User: What is the target, and where does the binder sit?

Target sequence: MEKAIQLRVRKDLNPRQQLTVIKLKGNLISKGYTEIIHIVDQDDEFHLNTFETPAEHRNEVQQYIASFIHAENLSDTISFKPS

Starting binder: SIEEELLKKFKRLSLRALAKAETKDDAVVNIFGKLVVYSYLIKEPKNRKKLKKIAEKILAKIEKKAREGKFEPSEDPSEILEYFIKYINDIENQ

Structure prediction before any mutation:
């Protein structure tokens, strides 16, 4: 069973932040956690990034994303959207 | 070789992402993300050149699909697309 994960990502990023966010998305796909991430306009400040992952990976994926956000100092840039 | 298999995988996964993308923004972001990961994995200059050529061909496919009106509407991804193009052009210098 697949479950959606939703991330809020700021629109106004400098080039380094942009590349780092792109790397996170590439890693999620390369690790097999998802096949595609959908980018949806949420508001003037954020995009919503949505993807599905198998339920057995959900905790692992969330931990990976949280660790990445922390390691890259992206707490103001990327956050989980409560579902 | 390992890098040749990585090149094949990058192409396959990127074409699959293009097929699954609903918007141009989806296509650009997802394929750019893959390019970043694979550019860290592929080291040999001849294979980095091949990676760049594959990325250029896939970008052309994205732009063709957009011109044909086959993407769903979305925000214009012009800023992220500009970074993607620059990244492709700089692959051999990384």
């Amino acid at each position: 069973m697949e479950k959606a994960i939703q991330l809020r990502v700021r629109k106004d990023l400098n080039p380094r932040q942009q590349l780092t966010v792109i790397k996170l998305k590439g890693n999620l796909i390369s690790k097999g956690y998802t096949e595609i991430i959908h980018i949806v306009d949420q508001d003037d400040e954020f995009h919503l990034n949505t993807f599905e992952t198998p339920a057995e990976h959900r905790n692992e994926v969330q931990q990976y994303i949280a660790s990445f956000i922390h390691a890259e100092n992206l707490s103001d840039t990327i956050s989980f959207k409560p579902s | 070789s390992i890098e040749e298999e990585l090149l094949k995988k990058f192409k396959r996964l990127s074409l699959r992402a293009l097929a699954k993308a609903e918007t141009k923004d989806d296509a650009v972001v997802n394929i750019f993300g893959k390019l970043v990961v694979y550019s860290y994995l592929i080291k040999e200059p001849k294979n980095r050149k091949k990676l760049k050529k594959i990325a250029e061909k896939i970008l052309a496919k994205i732009e063709k699909k957009a011109r044909e009106g086959k993407f769903e509407p979305s925000e214009d991804p012009s800023e992220i697309l500009e970074y993607f193009i620059k990244y492709i052009n700089d692959i051999e210098n990384q």

Model: The target is acetolactate synthase. Its site combines a helical face, from Pro15 to Ser30, with a loop and strand carrying Glu35 to Ile39. The 94-residue minibinder lays its second helix across both. All structures and binding effects here are computed predictions, not measurements.

User: What does changing binder tyrosine 40 to glutamate do?

Model: The modelled interaction gets stronger. Tyrosine, on helix 2, only grazes target Lys23, whereas glutamate forms a salt bridge with it, which probably explains the gain. This becomes the best design so far.

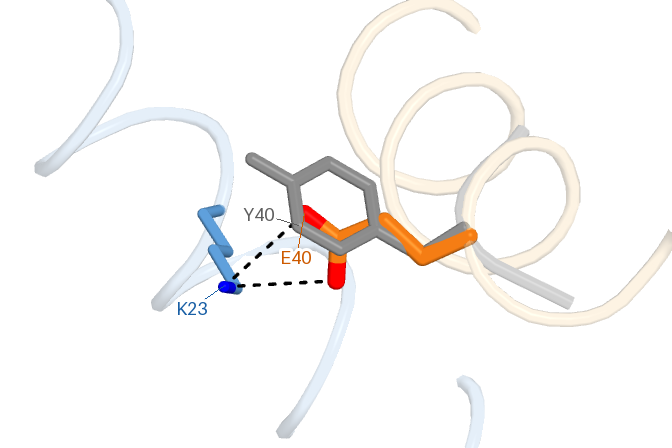
Tyrosine 40 to glutamate beside target Lys23, with the old side chain gray, the new orange and target residues blue. Here and below, any dashes link polar atoms that lie close in one sampled model; a bond that most other predictions lack is treated as absent in the text.

User: And valine 37 to tryptophan?

Model: The predicted effect is neutral, so valine stays. Valine rests against target Gly26 and Asn27, while the larger ring meets Asn27 and Ser30. Binder Lys34 also loses target Ile29, so the bulk seems merely to trade contacts.

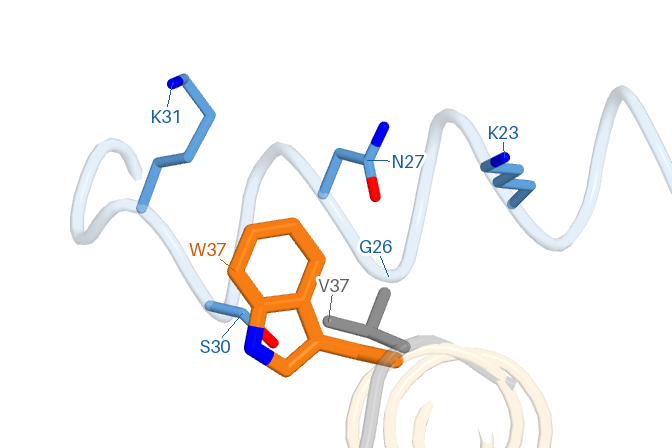
Valine 37 to tryptophan, near target Gly26, Asn27 and Ser30.

User: What about lysine 9 to glutamate with alanine 21 to arginine?

Model: The modelled interaction gets much weaker, and both are dropped. Originally, Lys9 on helix 1 just brushes target Ser30, and Ala21 in the following loop brushes target Ile36. The variant cannot be placed reliably, and neither change can be singled out.

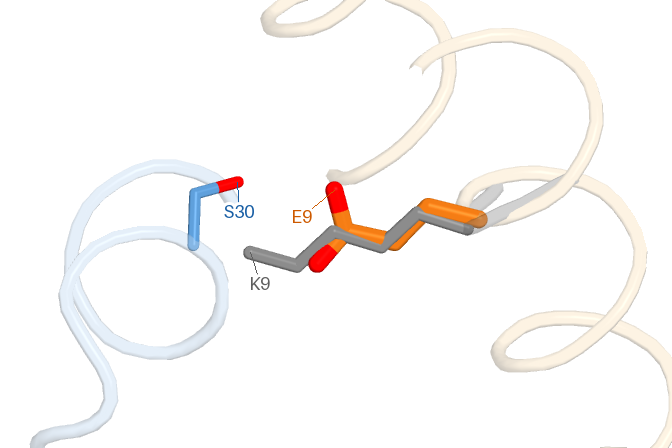
Lysine 9 to glutamate, near target Ser30.

User: How does aspartate 26 to glutamate fare?

Model: The prediction is about level, so aspartate remains. Both acids hydrogen-bond from helix 2 to target His38 and the Ile39 backbone. The longer glutamate adds packing there, perhaps offset by contacts lost elsewhere with target Ile22 and Leu19.

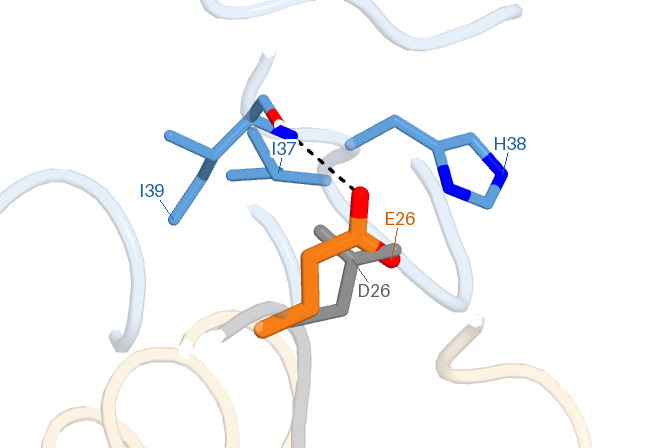
Aspartate 26 to glutamate, beside target Ile37, His38 and Ile39.

User: Lysine 9 to methionine, together with phenylalanine 32 to leucine?

Model: The predicted effect is negative, and neither is kept. Methionine finds no stable partner. Phenylalanine on helix 2 spans target Leu19 and Ile22, but leucine reaches only Ile22, and binder Val29, Tyr83 and Tyr87 also lose contacts. Thinner hydrophobic cover is a plausible cause, though the changes are not separated.

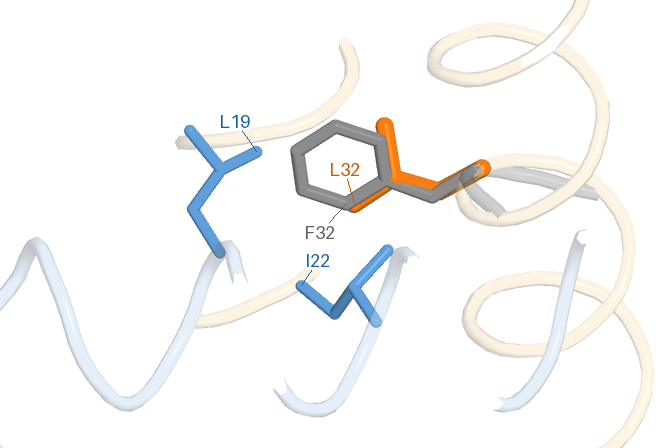
Phenylalanine 32 to leucine, beside target Leu19 and Ile22.

User: And lysine 9 to glycine with valine 37 to leucine?

Model: The modelled interaction weakens greatly, so the pair is discarded. Glycine makes no lasting contact, and leucine only skims target Gly26 and Asn27, where valine sits snugly. Glycine may destabilize helix 1, or leucine may fit poorly.

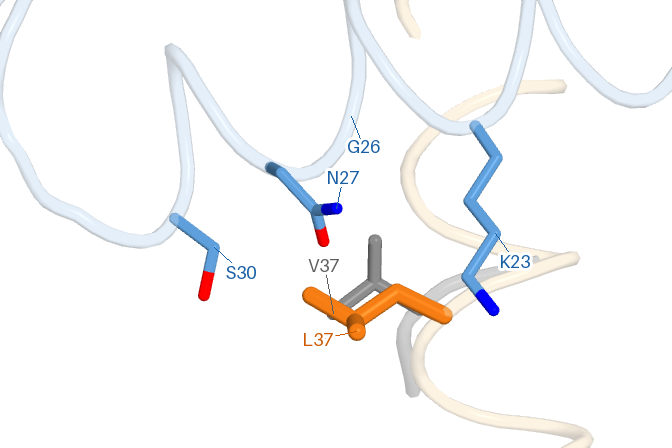
Valine 37 to leucine, near target Gly26, Asn27 and Ser30.

User: What happens with glutamate 22 to alanine?

Model: The predicted effect is strongly negative, so glutamate stays. This loop residue lies against target His38, and with alanine the binder has no dependable placement. A methyl group may be too short to maintain that contact.

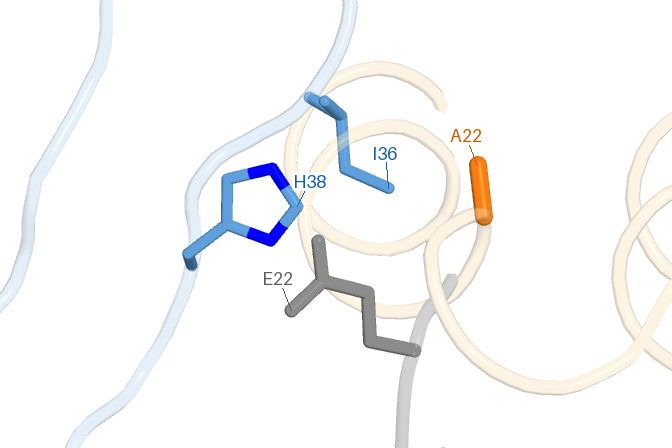
Glutamate 22 to alanine, overlaid on the earlier pose near target Ile36 and His38.

User: Lysine 20 to aspartate?

Model: The modelled interaction becomes far weaker, and lysine is retained. From helix 1, it packs against target Glu35 and Ile36 and pairs with Glu35's charge. Aspartate leaves the binding arrangement uncertain, plausibly because a short acid now faces another acid.

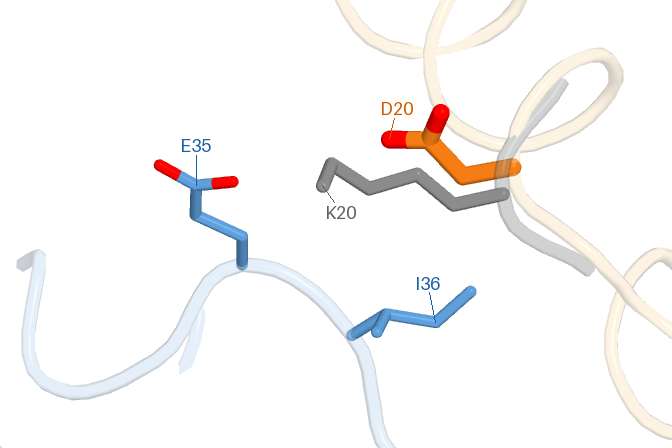
Lysine 20 to aspartate, near target Glu35 and Ile36.

User: What about valine 29 to tryptophan plus tyrosine 83 to asparagine?

Model: The predicted effect is negative, and both are set aside. Tryptophan keeps valine's contacts with target Ile22, Lys25 and Ile39, adding Gln18 and Val21. On helix 4, asparagine replaces tyrosine's packing against target Pro15 and Gln18 with a hydrogen bond to Gln18. Binder Phe32 and Tyr87 both lose target Leu19, which may outweigh the additions.

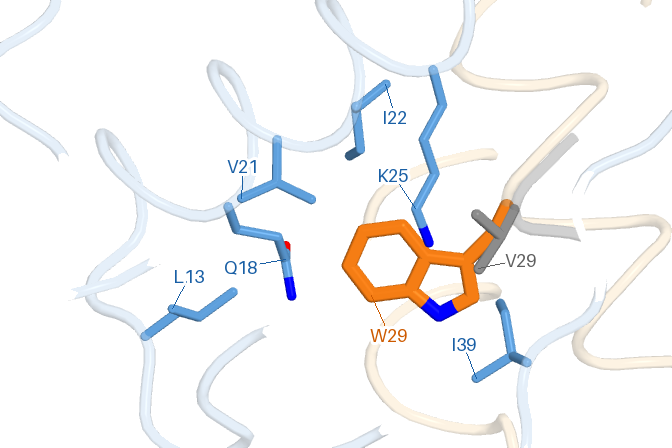
Valine 29 to tryptophan, among target Gln18, Val21, Ile22, Lys25 and Ile39.

User: And aspartate 25 to leucine?

Model: The modelled interaction strengthens, and Leu25 joins Glu40 in the best design so far. Either side chain, early in helix 2, touches target Ile39, but leucine probably suits that nonpolar neighbor better than a charge does. Elsewhere, binder Glu75 gains packing against target His47, while binder Arg16 and Glu75 lose salt bridges.

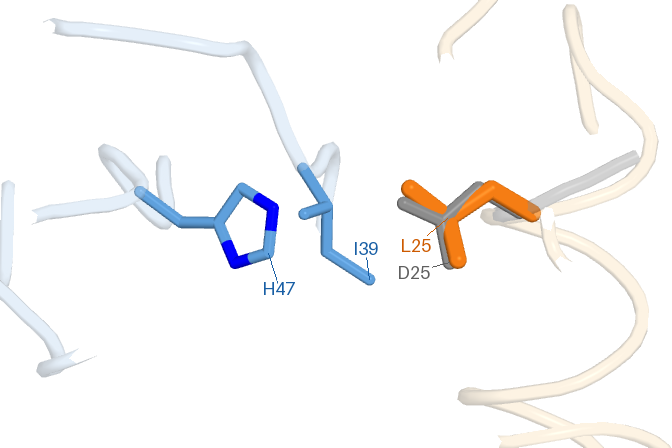
Aspartate 25 to leucine, near target Ile39 and His47.

User: How about glutamate 22 to phenylalanine?

Model: The predicted effect is sharply negative, so the change is dropped. Glutamate leans on target His38, whereas the variant has no reliable pose. The rigid, nonpolar ring may suit this loop poorly.

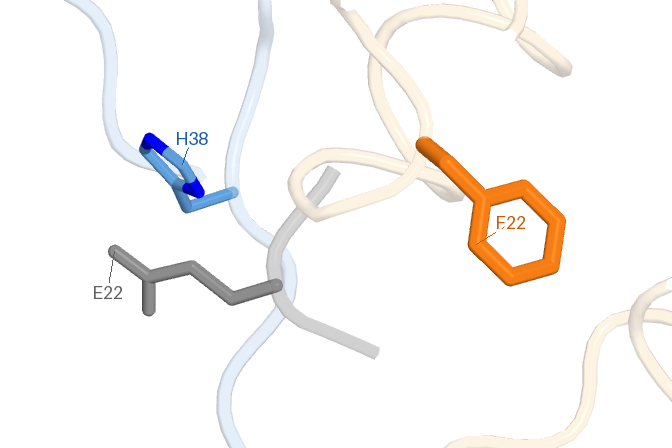
Glutamate 22 to phenylalanine, overlaid on the earlier pose near target His38.

User: Arginine 16 to methionine?

Model: The modelled interaction holds steady, and arginine stays. In this design either side chain on helix 1 scarcely reaches target Glu35, so there seems little to lose.

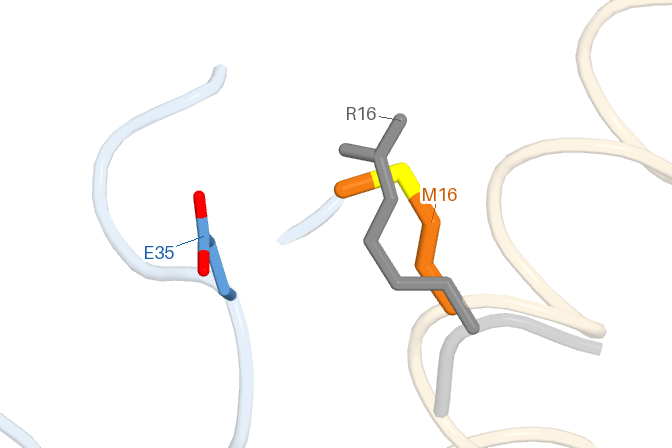
Arginine 16 to methionine, near target Glu35.

User: What comes of asparagine 30 to tyrosine with lysine 34 to phenylalanine?

Model: The modelled interaction gets much weaker, and neither helix 2 change survives. Tyrosine keeps asparagine's hydrogen bond to the target Ile37 backbone but loses the packing against that residue. Phenylalanine settles on target Ile29, which lysine only grazes. Binder Lys20, Glu22 and Leu25 all lose packing, suggesting that the added bulk displaces that stretch.

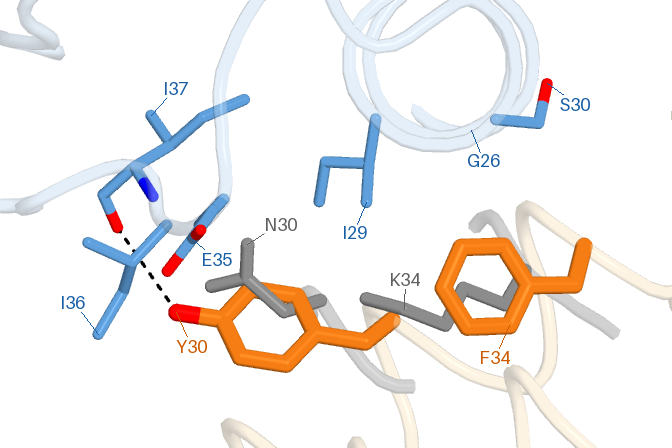
Asparagine 30 to tyrosine and lysine 34 to phenylalanine, near target Ile29, Ile36 and Ile37.

User: And glutamate 22 to lysine with lysine 34 to isoleucine?

Model: The predicted effect is strongly positive, and both enter the best design so far. Lys22 preserves the contact with target His38, while Ile34 turns a glancing touch on target Ile29 into hydrophobic packing. Helix 1 also engages: Leu13 meets target Ile29 and Ser30, and Lys9 hydrogen-bonds to that serine's backbone. These gains apparently outweigh contacts lost by binder Val29, Tyr83 and Tyr87, but this round cannot divide the credit.

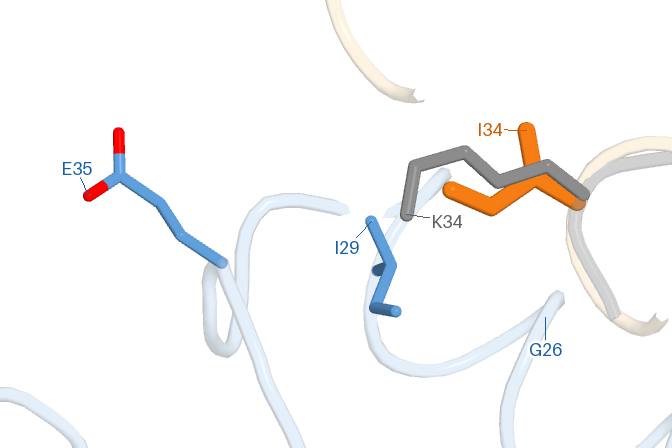
Lysine 34 to isoleucine, near target Gly26, Ile29 and Glu35.

User: Alanine 17 to tyrosine, along with phenylalanine 32 to isoleucine?

Model: The modelled interaction is far weaker, so both are rejected. Where alanine hardly reaches the target, tyrosine contacts its Ile29, Glu35 and Ile36, yet binder Lys9 and Leu13 lose their hold. Isoleucine, like leucine earlier, gives up target Leu19. Either loss could matter.

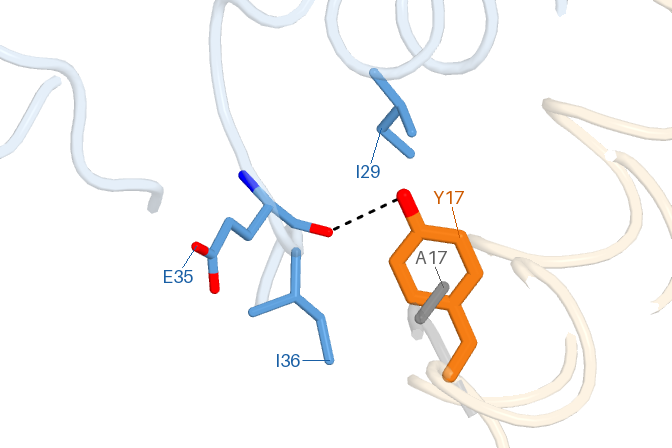
Alanine 17 to tyrosine, near target Ile29, Glu35 and Ile36.

User: What does arginine 16 to lysine do?

Model: The predicted effect is neutral, and arginine remains. In the best design so far it again forms a salt bridge with target Glu35, and lysine supplies the same charge pairing.

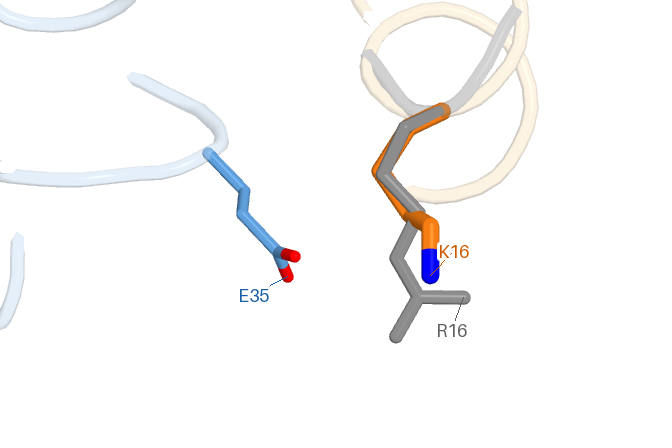
Arginine 16 to lysine, beside target Glu35.

User: Lysine 20 to glutamine?

Model: The modelled interaction is essentially unchanged, so lysine stays. Glutamine still touches target Ile36 and replaces the salt bridge to Glu35 with a hydrogen bond. Given the aspartate round, reach and polarity seem sufficient without a positive charge.

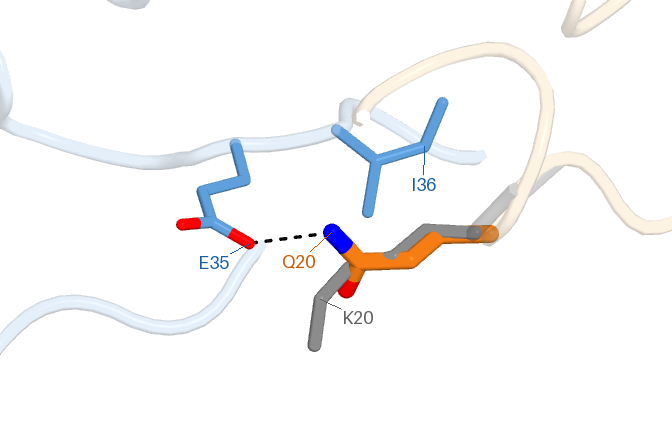
Lysine 20 to glutamine, beside target Glu35 and Ile36.

User: And aspartate 26 to valine?

Model: The prediction stays about the same, and aspartate is kept. Valine exchanges hydrogen bonds to target His38 and Ile39 for packing against Ile36 and Ile39, while binder Lys22 and Leu25 lose their contacts. The contacts do not clearly explain why this costs so little.

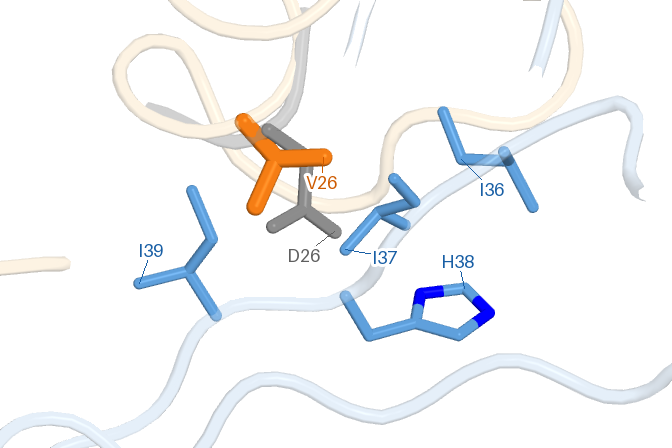
Aspartate 26 to valine, near target Ile36, His38 and Ile39.

User: Which design comes out best overall, and what does this target want?

Model: The top-ranked sequence is: SIEEELLKKFKRLSLRALAKAKTKLDAVVNIFGILVVYSELIKEPKNRKKLKKIAEKILAKIEKKAREGKFEPSEDPSEILEYFIKYINDIENQ

It carries Lys22, Leu25, Ile34 and Glu40. Its modelled interaction is far stronger than the starting design's, and its interface is confidently predicted.

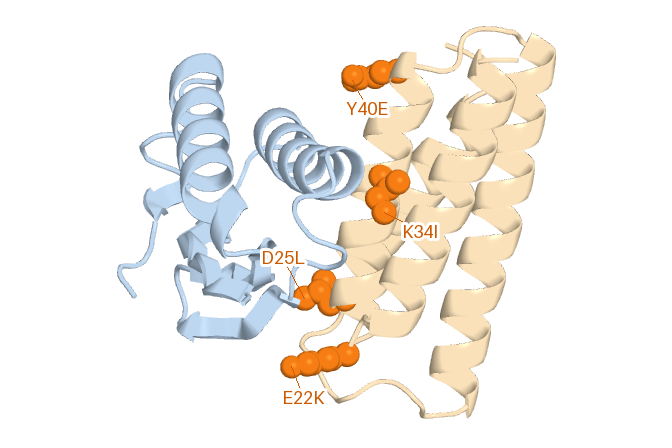
The final complex, with the target pale blue, the binder pale orange and side chains that differ from the start as orange spheres.

The predictions favor a hydrophobic face on helix 2: Leu25 and Val29 against target Ile39, Phe32 across target Leu19 and Ile22, Ile34 on target Ile29, and Val37 over target Gly26. Binder Asn30 adds a hydrogen bond to the target's backbone.

Around that face, they favor an acid at binder position 40 opposite target Lys23, a long polar side chain at 20 near target Glu35, and a long, flexible one at 22 beside target His38. Binder positions 16 and 26 tolerate the alternatives tried.

They disfavor aspartate at 20 and alanine or phenylalanine at 22. Aromatic bulk at 17, 29 or 30 and smaller side chains at 32 also look risky, though that evidence comes only from paired changes.